# Shaping an antibody interface against Small protein A

The site addressed here on Small protein A (TmRNA-binding) poses a problem of mixed chemistry. Hydrophobic side chains project from strands joined by a glycine turn, with charged residues close by, so an antibody must cover the nonpolar surface while leaving the neighbouring polar groups a partner or access to water. All structures and binding outcomes described here are computed, not measured.

Target sequence: MRYLFMIVVMLFITGCSSMTKENYDKLHVGMTYTEVRDIFGKANHCDSFIGMRDCMWGDETQYIKIKFVDDKVMLTSSKGLK

Starting antibody Fv: VH: QVQLVQSGAEVKKPGSSVKVSCKASGGIIIDLALSWVRQAPGQGLEWMGWILPEYSVTNYAQKFQGRVIITADESSNTAYMELNSLKSEDTAVYYCAKFFRDDDYSGDNYSDNAFDIWGQGTMVTVSS VL: DIVLTQTPLSLPVSLGDQASISCRSSQSLVDEDFYSGVHWYLQKPGQSPKLLIYKNSKRFSGVPDRFSGSGSGTDFTLKISRVEAEDLGVYFCSQTDDSTRVTFGAGTKLELK

In silico complex, binder last:
Amino acid sequence: MRYLFMIVVMLFITGCSSMTKENYDKLHVGMTYTEVRDIFGKANHCDSFIGMRDCMWGDETQYIKIKFVDDKVMLTSSKGLK
Amino acid sequence: QVQLVQSGAEVKKPGSSVKVSCKASGGIIIDLALSWVRQAPGQGLEWMGWILPEYSVTNYAQKFQGRVIITADESSNTAYMELNSLKSEDTAVYYCAKFFRDDDYSGDNYSDNAFDIWGQGTMVTVSS
Amino acid sequence: DIVLTQTPLSLPVSLGDQASISCRSSQSLVDEDFYSGVHWYLQKPGQSPKLLIYKNSKRFSGVPDRFSGSGSGTDFTLKISRVEAEDLGVYFCSQTDDSTRVTFGAGTKLELK
């Protein structure tokens, strides 16, 4: 009597983090929020004031921060990207 | 606290231009976001445009595009609204107003864009 | 541009009455990424407008608690629980579409019967 053991490999769909140095290096002055969203997805948080947005992706340990003026990237900064 | 003081009343002929001033005190104009809003006699409020002086960025209501010029002068701490090719229907009180920034809302994605400080208004009468 | 429709255009009251003013936007002020709200102003005769309520329901500093705002999406309301003589004037709602373009409602005149 022989027992056949089937190894069930559970494939987890892992999302690749979009918060990489390679993707951050795609940012440039003049990009719109929509163009940035195409790279990083929806911002976790934005403070909006007329004609301005200060948006953040990630958290206090790993983030991308972007200031938009007139819907154009003006300033970017990052922390903890690979 | 910021205060906005506007220039005096003006009487203009059709086809001419008017330039209304809005002097800030208790704050520096480069740090403000300012708008011009008008009100014809007995009527409601009509937004004309805003300026972000720090970035020299303006946005004008479609109705006034091509006729309105909004500027700010840091050295005099004064904003200006110029309306060209005046018509009788431009007879109105013209207000400058400051956008309010409420820093209490973090992470909710709401815009801060209410007007907290208004100038006293400037009557512009356009008649032949 | 977003159109704001205020109703009623004229609201006759007695002092001490409750009052309710409606503001309806032509499209939702909430989208996938960003939210905007309705702001409420009072203009008393011969005066500049004054901010009462911002972001739908937040009372501006110094505004009495008899003023309250509510609503979301397309329907917004300003309520006055007990009208006083100093509350008489024209009430305007406003919004800023996507932090770019400002529109106002036509106004509601709160006046004595």

Numbering is sequential along each chain. In the starting model, the heavy chain covers target Phe49, Ile50, Gly51, Met52 and Val69, while the light chain reaches target Tyr33, Arg37, Lys42 and Arg53. Each variant is made from, and compared with, the best design so far, called the template.

## The light-chain loops and CDR-H2

Combining heavy Tyr55 to Lys, heavy Asn113 to Val and light Ser99 to Pro makes the antibody far less likely to bind, by the model. In the template, heavy Tyr55 rests on target Met52 and Val69, heavy Asn113 grazes target Ile50, and light Ser99 shares a backbone hydrogen bond with target Gly51. The variant cannot be placed reliably. A charge beside nonpolar residues or a proline-constrained backbone could be responsible.

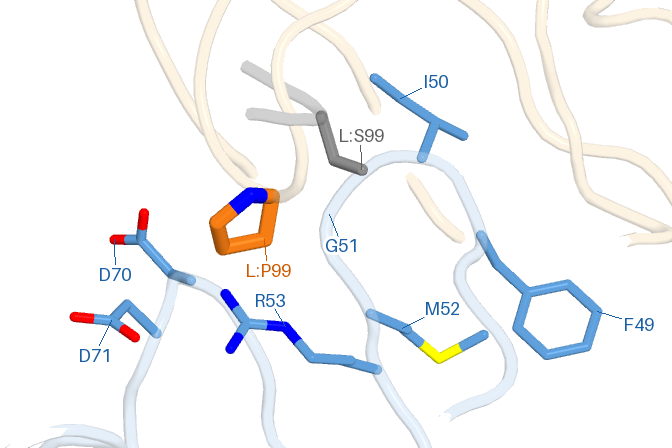
Light Ser99 to Pro near target Ile50, Gly51 and Met52, with the old side chain gray, the new one orange and target residues blue. Each close-up shows one of several predicted models, with close polar atoms joined by dashes; the discussion ignores those that don't recur across predictions.

Light Asp33 to Tyr with light Thr96 to Tyr is predicted to weaken binding greatly. Light Asp33 normally forms a salt bridge with target Arg37 and a hydrogen bond with target Tyr33, and light Thr96 lies against target Ile50. No dependable complex emerges, perhaps because the charge pair is lost or the rings are too bulky.

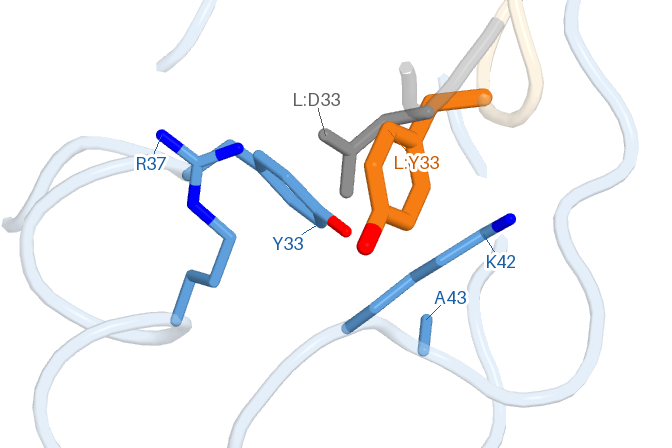
Light Asp33 to Tyr, overlaid on the template's pose, near target Tyr33, Arg37 and Lys42.

Light Thr100 to Asp is predicted to improve binding, and this variant becomes the template. The threonine only brushes target Ile50, whereas the aspartate settles against it. Heavy Asn113 also closes on target Ile50, and heavy Tyr55 reaches target Met74. No new salt bridge appears, so the benefit may come from closer seating of both chains.

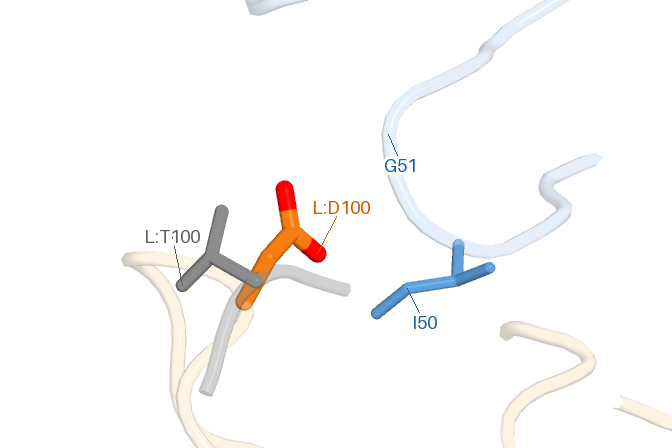
Light Thr100 to Asp beside target Ile50 and Gly51.

With heavy Tyr55 to Asn, the antibody is predicted to bind more weakly. The tyrosine spans target Met52, Val69 and Met74, of which asparagine retains only Val69. A short polar amide is probably a poor cover for this hydrophobic patch.

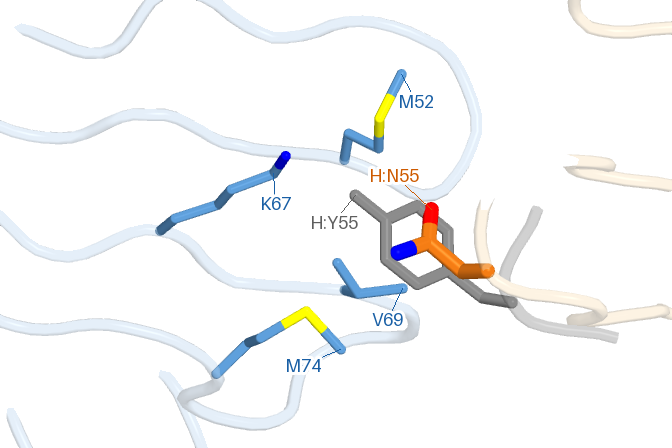
Heavy Tyr55 to Asn among target Met52, Lys67, Val69 and Met74.

## CDR-H3 and the strand leading into the turn

The pairing of heavy Phe99 to Ile and heavy Asp112 to Thr is computed to be unfavorable. Isoleucine preserves the contacts with target Phe49 and Ile50. Heavy Asp112, although near the like charge of target Asp47, lies against target Phe49 and pairs its backbone with those of target Ser48 and Ile50; threonine keeps none of this. Heavy Asn113 gains a hydrogen bond to target Ile50, apparently too little to compensate, though either substitution could carry the cost.

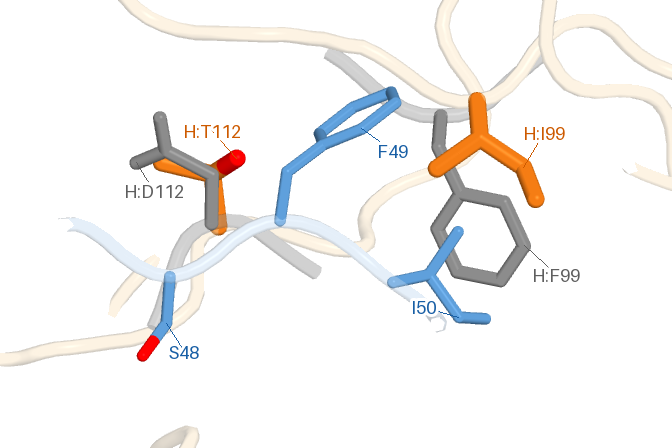
Heavy Phe99 to Ile and Asp112 to Thr alongside target Ser48, Phe49 and Ile50.

Heavy Tyr105 to Phe, heavy Tyr110 to Asn and light Phe34 to Tyr are together predicted to impair binding. Both heavy tyrosines are peripheral, but light Phe34 sits against target Tyr33, Cys46 and Arg53, and its replacement holds no stable contact. Heavy Asp112 also loses target Ser48 and Phe49, and heavy Tyr55 loses target Met52. The added hydroxyl may fit poorly, although its effect is not isolated.

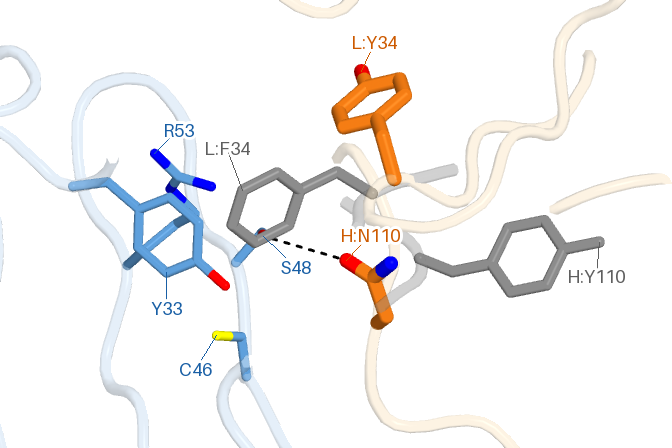
Light Phe34 to Tyr and heavy Tyr110 to Asn with target Tyr33, Cys46, Ser48 and Arg53.

Heavy Tyr110 to Trp with light Asp98 to Glu leaves predicted binding about the same, and the template stands. Either ring merely skims target Ser48, and the glutamate gives up a marginal contact with target Arg53. Light Phe34 loses its packing, which suggests that this loss alone need not be costly.

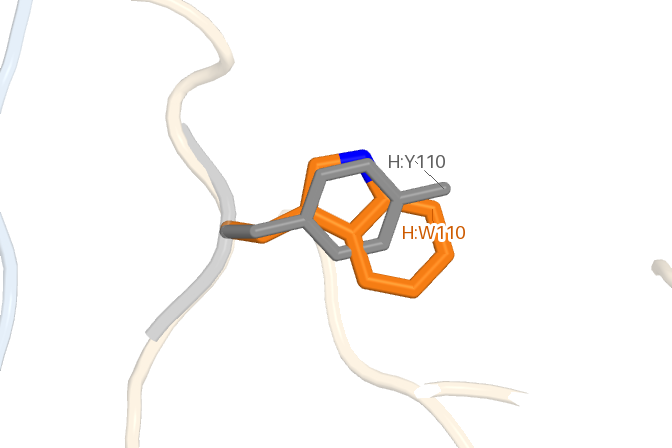
Heavy Tyr110 to Trp, with no target residue near enough to be drawn.

Heavy Ser111 to Ile is computed to be roughly neutral and is not adopted. The larger side chain keeps target Ser48 and adds target Phe49, while light Asp33 gains packing against target Arg37. These extra contacts bring no evident advantage.

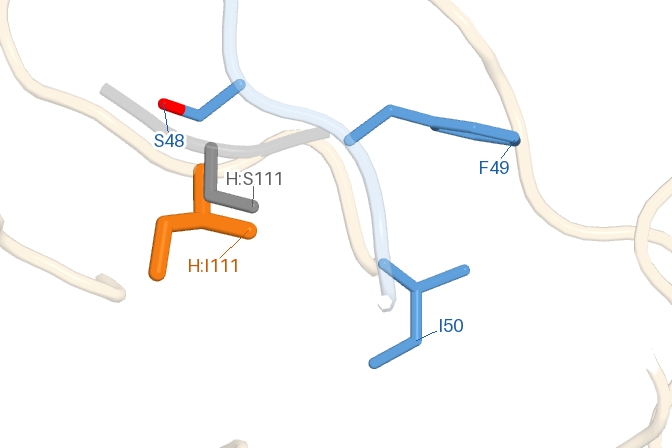
Heavy Ser111 to Ile next to target Ser48, Phe49 and Ile50.

## Around target Phe49

Heavy Ala33 to Leu is predicted to impair binding severely. The alanine's methyl group meets target Phe49 directly, and with leucine the model finds no trustworthy binding arrangement. The likely inference is that this space admits only a small side chain.

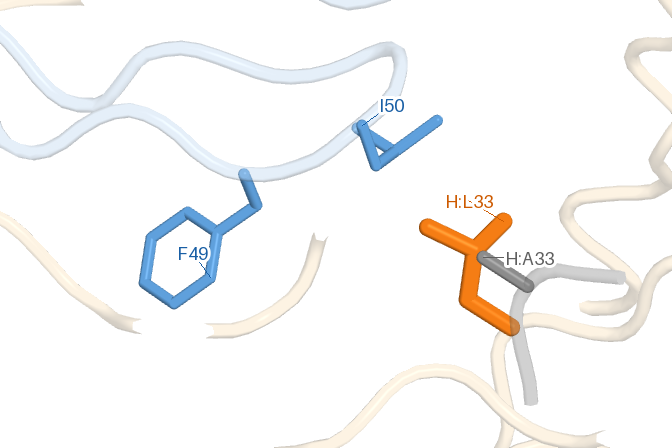
Heavy Ala33 to Leu near target Phe49 and Ile50.

The variant carrying heavy Phe99 to Leu is predicted to bind much more weakly. Leucine still touches target Phe49 and Ile50, but heavy Asp112 loses its packing on the former and its backbone bond to the latter. New hydrogen bonds from heavy Asn113 and light Asp100 to the target backbone do not make up the difference. A branched aliphatic group may support the loop less well than a flat ring.

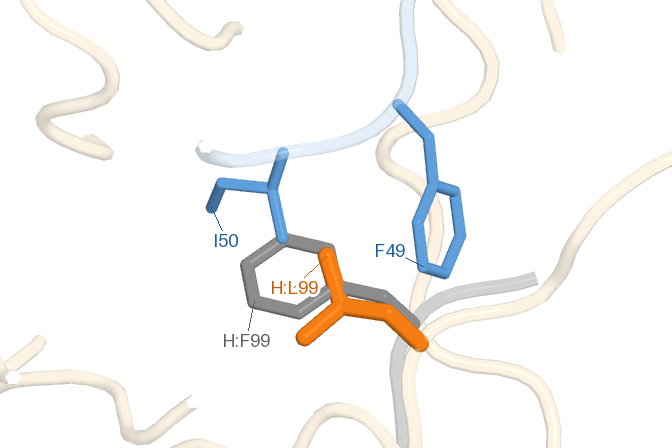
Heavy Phe99 to Leu beside target Phe49 and Ile50.

Heavy Phe99 to His with light Tyr35 to Lys is predicted to strengthen binding, and both enter the template. Histidine maintains the contacts with target Phe49 and Ile50, while neither residue at light position 35 engages the target steadily. Light Asp100 gains packing and a hydrogen bond at target Gly51, and light Asp33 ceases to lean on target Lys42. Set beside isoleucine and leucine, histidine suggests that planarity matters more than hydrophobicity here, though the lysine may contribute indirectly.

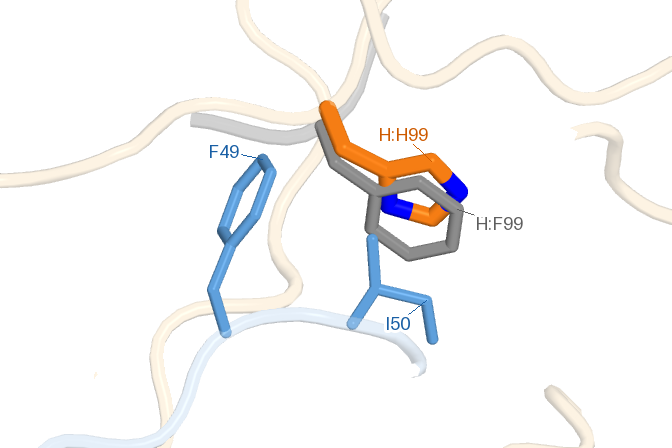
Heavy Phe99 to His beside target Phe49 and Ile50.

## The turn and its flanks

A variant with heavy Tyr55 to Ala, heavy Phe100 to Ala and light Asp33 to Ser is far less likely to bind, by the model. Heavy position 55 keeps only a faint contact with target Val69 from its hydrophobic patch, and the serine loses target Tyr33 and Arg37. Heavy position 100 remains marginal to target Phe49. The antibody shifts, and heavy Arg101 loses a salt bridge with target Asp54, plausibly because both flanks are released at once.

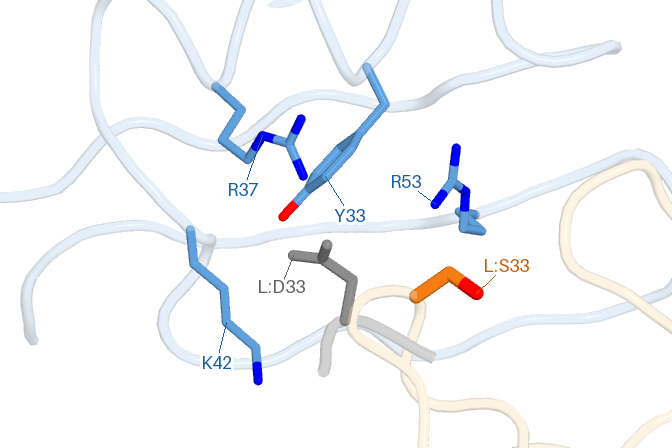
Light Asp33 to Ser with target Tyr33, Arg37, Lys42 and Arg53.

Together, heavy Leu52 to Ala, Tyr105 to Gln and Tyr110 to Gln are computed to be strongly unfavorable. Leucine covers target Gly51 and Met52, which alanine fails to reach. Both glutamines form hydrogen bonds with target Ser48, where the tyrosines made only glancing target contacts, but heavy Asp112 loses its hold on target Phe49 and Ile50. The added polar bonds seem unable to replace the lost fit around the turn.

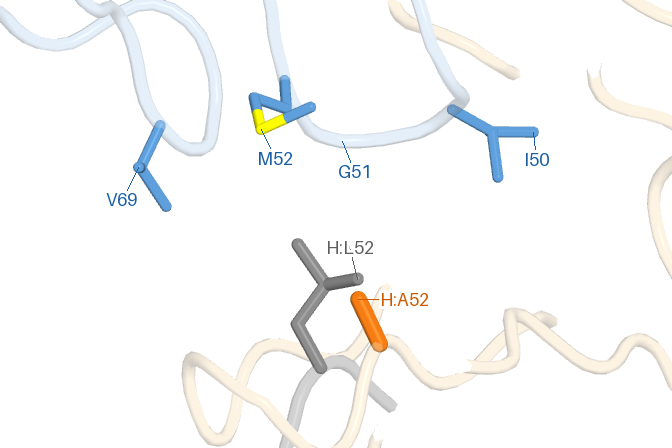
Heavy Leu52 to Ala near target Ile50, Gly51, Met52 and Val69.

Heavy Trp50 to Leu with heavy Asp112 to Leu is predicted to weaken binding sharply. In the template, the broad indole lies over target Ile50 and Gly51, and the aspartate's backbone pairs with target Ser48 and Ile50. The variant has no reliable modelled position, so reduced cover of the turn cannot be distinguished from disturbance of CDR-H3.

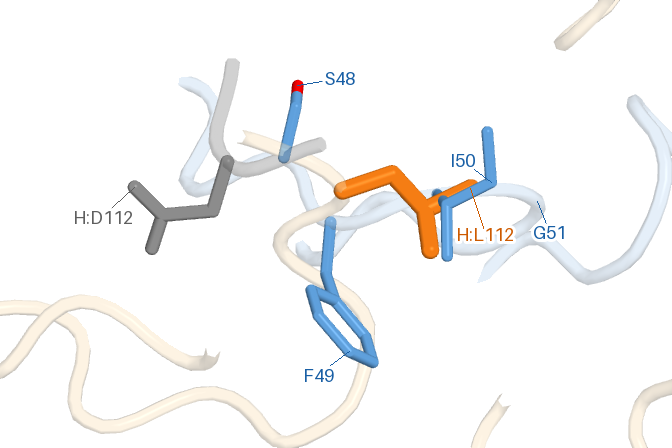
Heavy Asp112 to Leu, overlaid on the template's pose, near target Ser48, Phe49, Ile50 and Gly51.

## Where CDR-H3 and CDR-L3 meet the target

With heavy Ser111 to Ile, light Thr96 to Ala and light Asp98 to Tyr, the antibody is predicted to bind more tightly, and all three are carried forward. The isoleucine turns slight contacts with target Ser48 and Phe49 into packing and also reaches target Arg53. That arginine, only brushed by light Asp98, now gains a hydrogen bond with the backbone of light Tyr98 and a salt bridge with light Asp100. Light position 96 stays marginal to target Ile50. Since the isoleucine alone is neutral on an earlier template, the gain may reflect joint organization around the arginine.

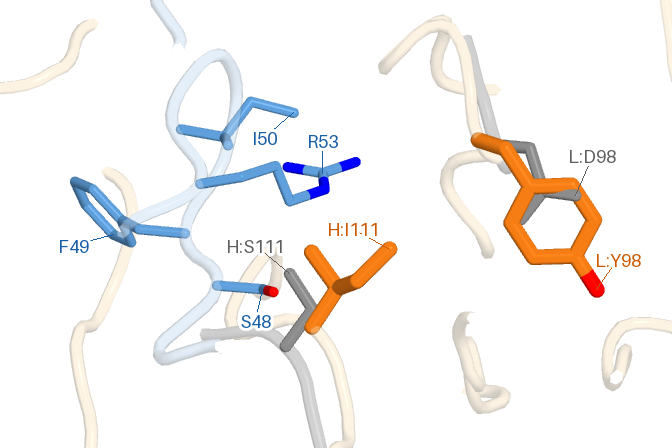
Heavy Ser111 to Ile and light Asp98 to Tyr with target Ser48, Phe49, Ile50 and Arg53.

The combination of heavy Phe100 to Asp, heavy Asn109 to Ser and light Asp100 to Asn is predicted to impair binding greatly. Light Asn100 keeps the hydrogen bond to target Gly51 but loses the packing on target Ile50 and the salt bridge to target Arg53, which also slips from heavy Ile111 and light Tyr98. This points to a role for the negative charge. The two substituted heavy residues have little target contact to lose, although a new carboxylate near target Phe49 could also be costly.

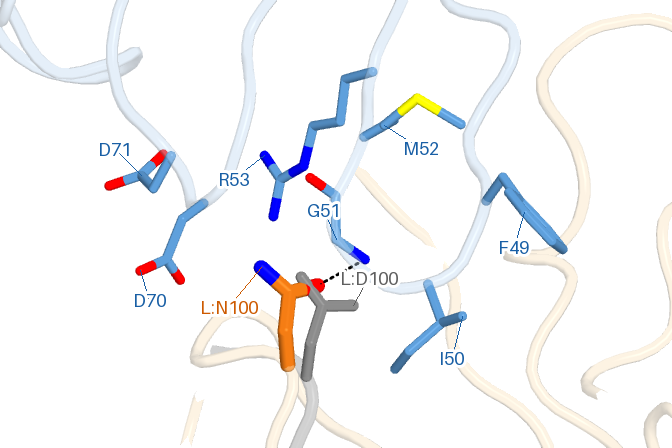
Light Asp100 to Asn near target Ile50, Gly51 and Arg53.

Heavy Arg101 to Ile is computed to be highly unfavorable. Both side chains rest on target Phe49, and heavy Tyr105 even gains contact with target Asp47, so the contacts do not explain the result. The loss of a positive charge near target Asp47 and Asp54 is one possibility.

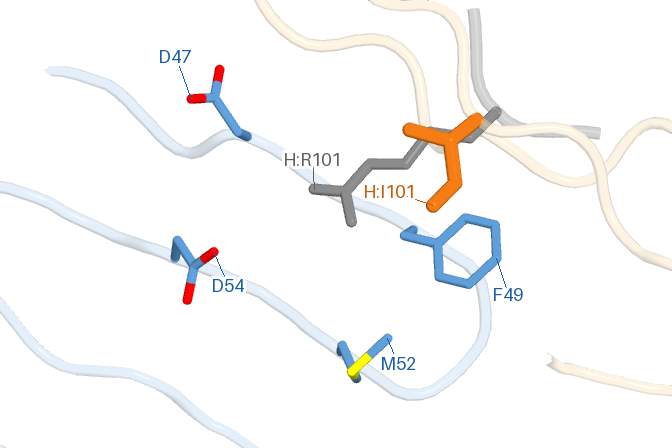
Heavy Arg101 to Ile among target Asp47, Phe49, Met52 and Asp54.

## The whole interface

The best design carries heavy Phe99 to His and Ser111 to Ile, with light Tyr35 to Lys, Thr96 to Ala, Asp98 to Tyr and Thr100 to Asp. It is predicted to bind far more tightly than the starting antibody, and its interface is modelled with confidence.

Final sequence: VH: QVQLVQSGAEVKKPGSSVKVSCKASGGIIIDLALSWVRQAPGQGLEWMGWILPEYSVTNYAQKFQGRVIITADESSNTAYMELNSLKSEDTAVYYCAKHFRDDDYSGDNYIDNAFDIWGQGTMVTVSS VL: DIVLTQTPLSLPVSLGDQASISCRSSQSLVDEDFKSGVHWYLQKPGQSPKLLIYKNSKRFSGVPDRFSGSGSGTDFTLKISRVEAEDLGVYFCSQADYSDRVTFGAGTKLELK

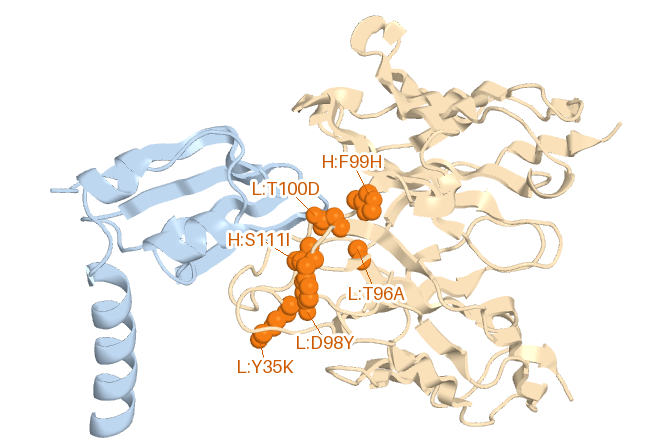
The whole final complex, with the target pale blue, the antibody pale orange and side chains that differ from the start as orange spheres.

The predictions favor a close enclosure of target Phe49 and Ile50, built from a small residue at heavy position 33, a flat ring at heavy 99 and arginine at heavy 101. They also favor a large aromatic at heavy 55 over target Met52 and Val69, and aspartate at light 100, where it can engage target Gly51 and Arg53.

Less directly, combined substitutions support keeping bulky heavy Trp50 and Leu52 over the turn, heavy Asp112 along the target strand and acidic light Asp33 opposite target Arg37, with heavy Ile111 and light Tyr98 beside target Arg53. The predictions disfavor extra bulk at heavy 33, branched aliphatic residues at heavy 99 or 101, trimming the hydrophobic cover of CDR-H2, and combinations that remove the acids facing the target's arginines.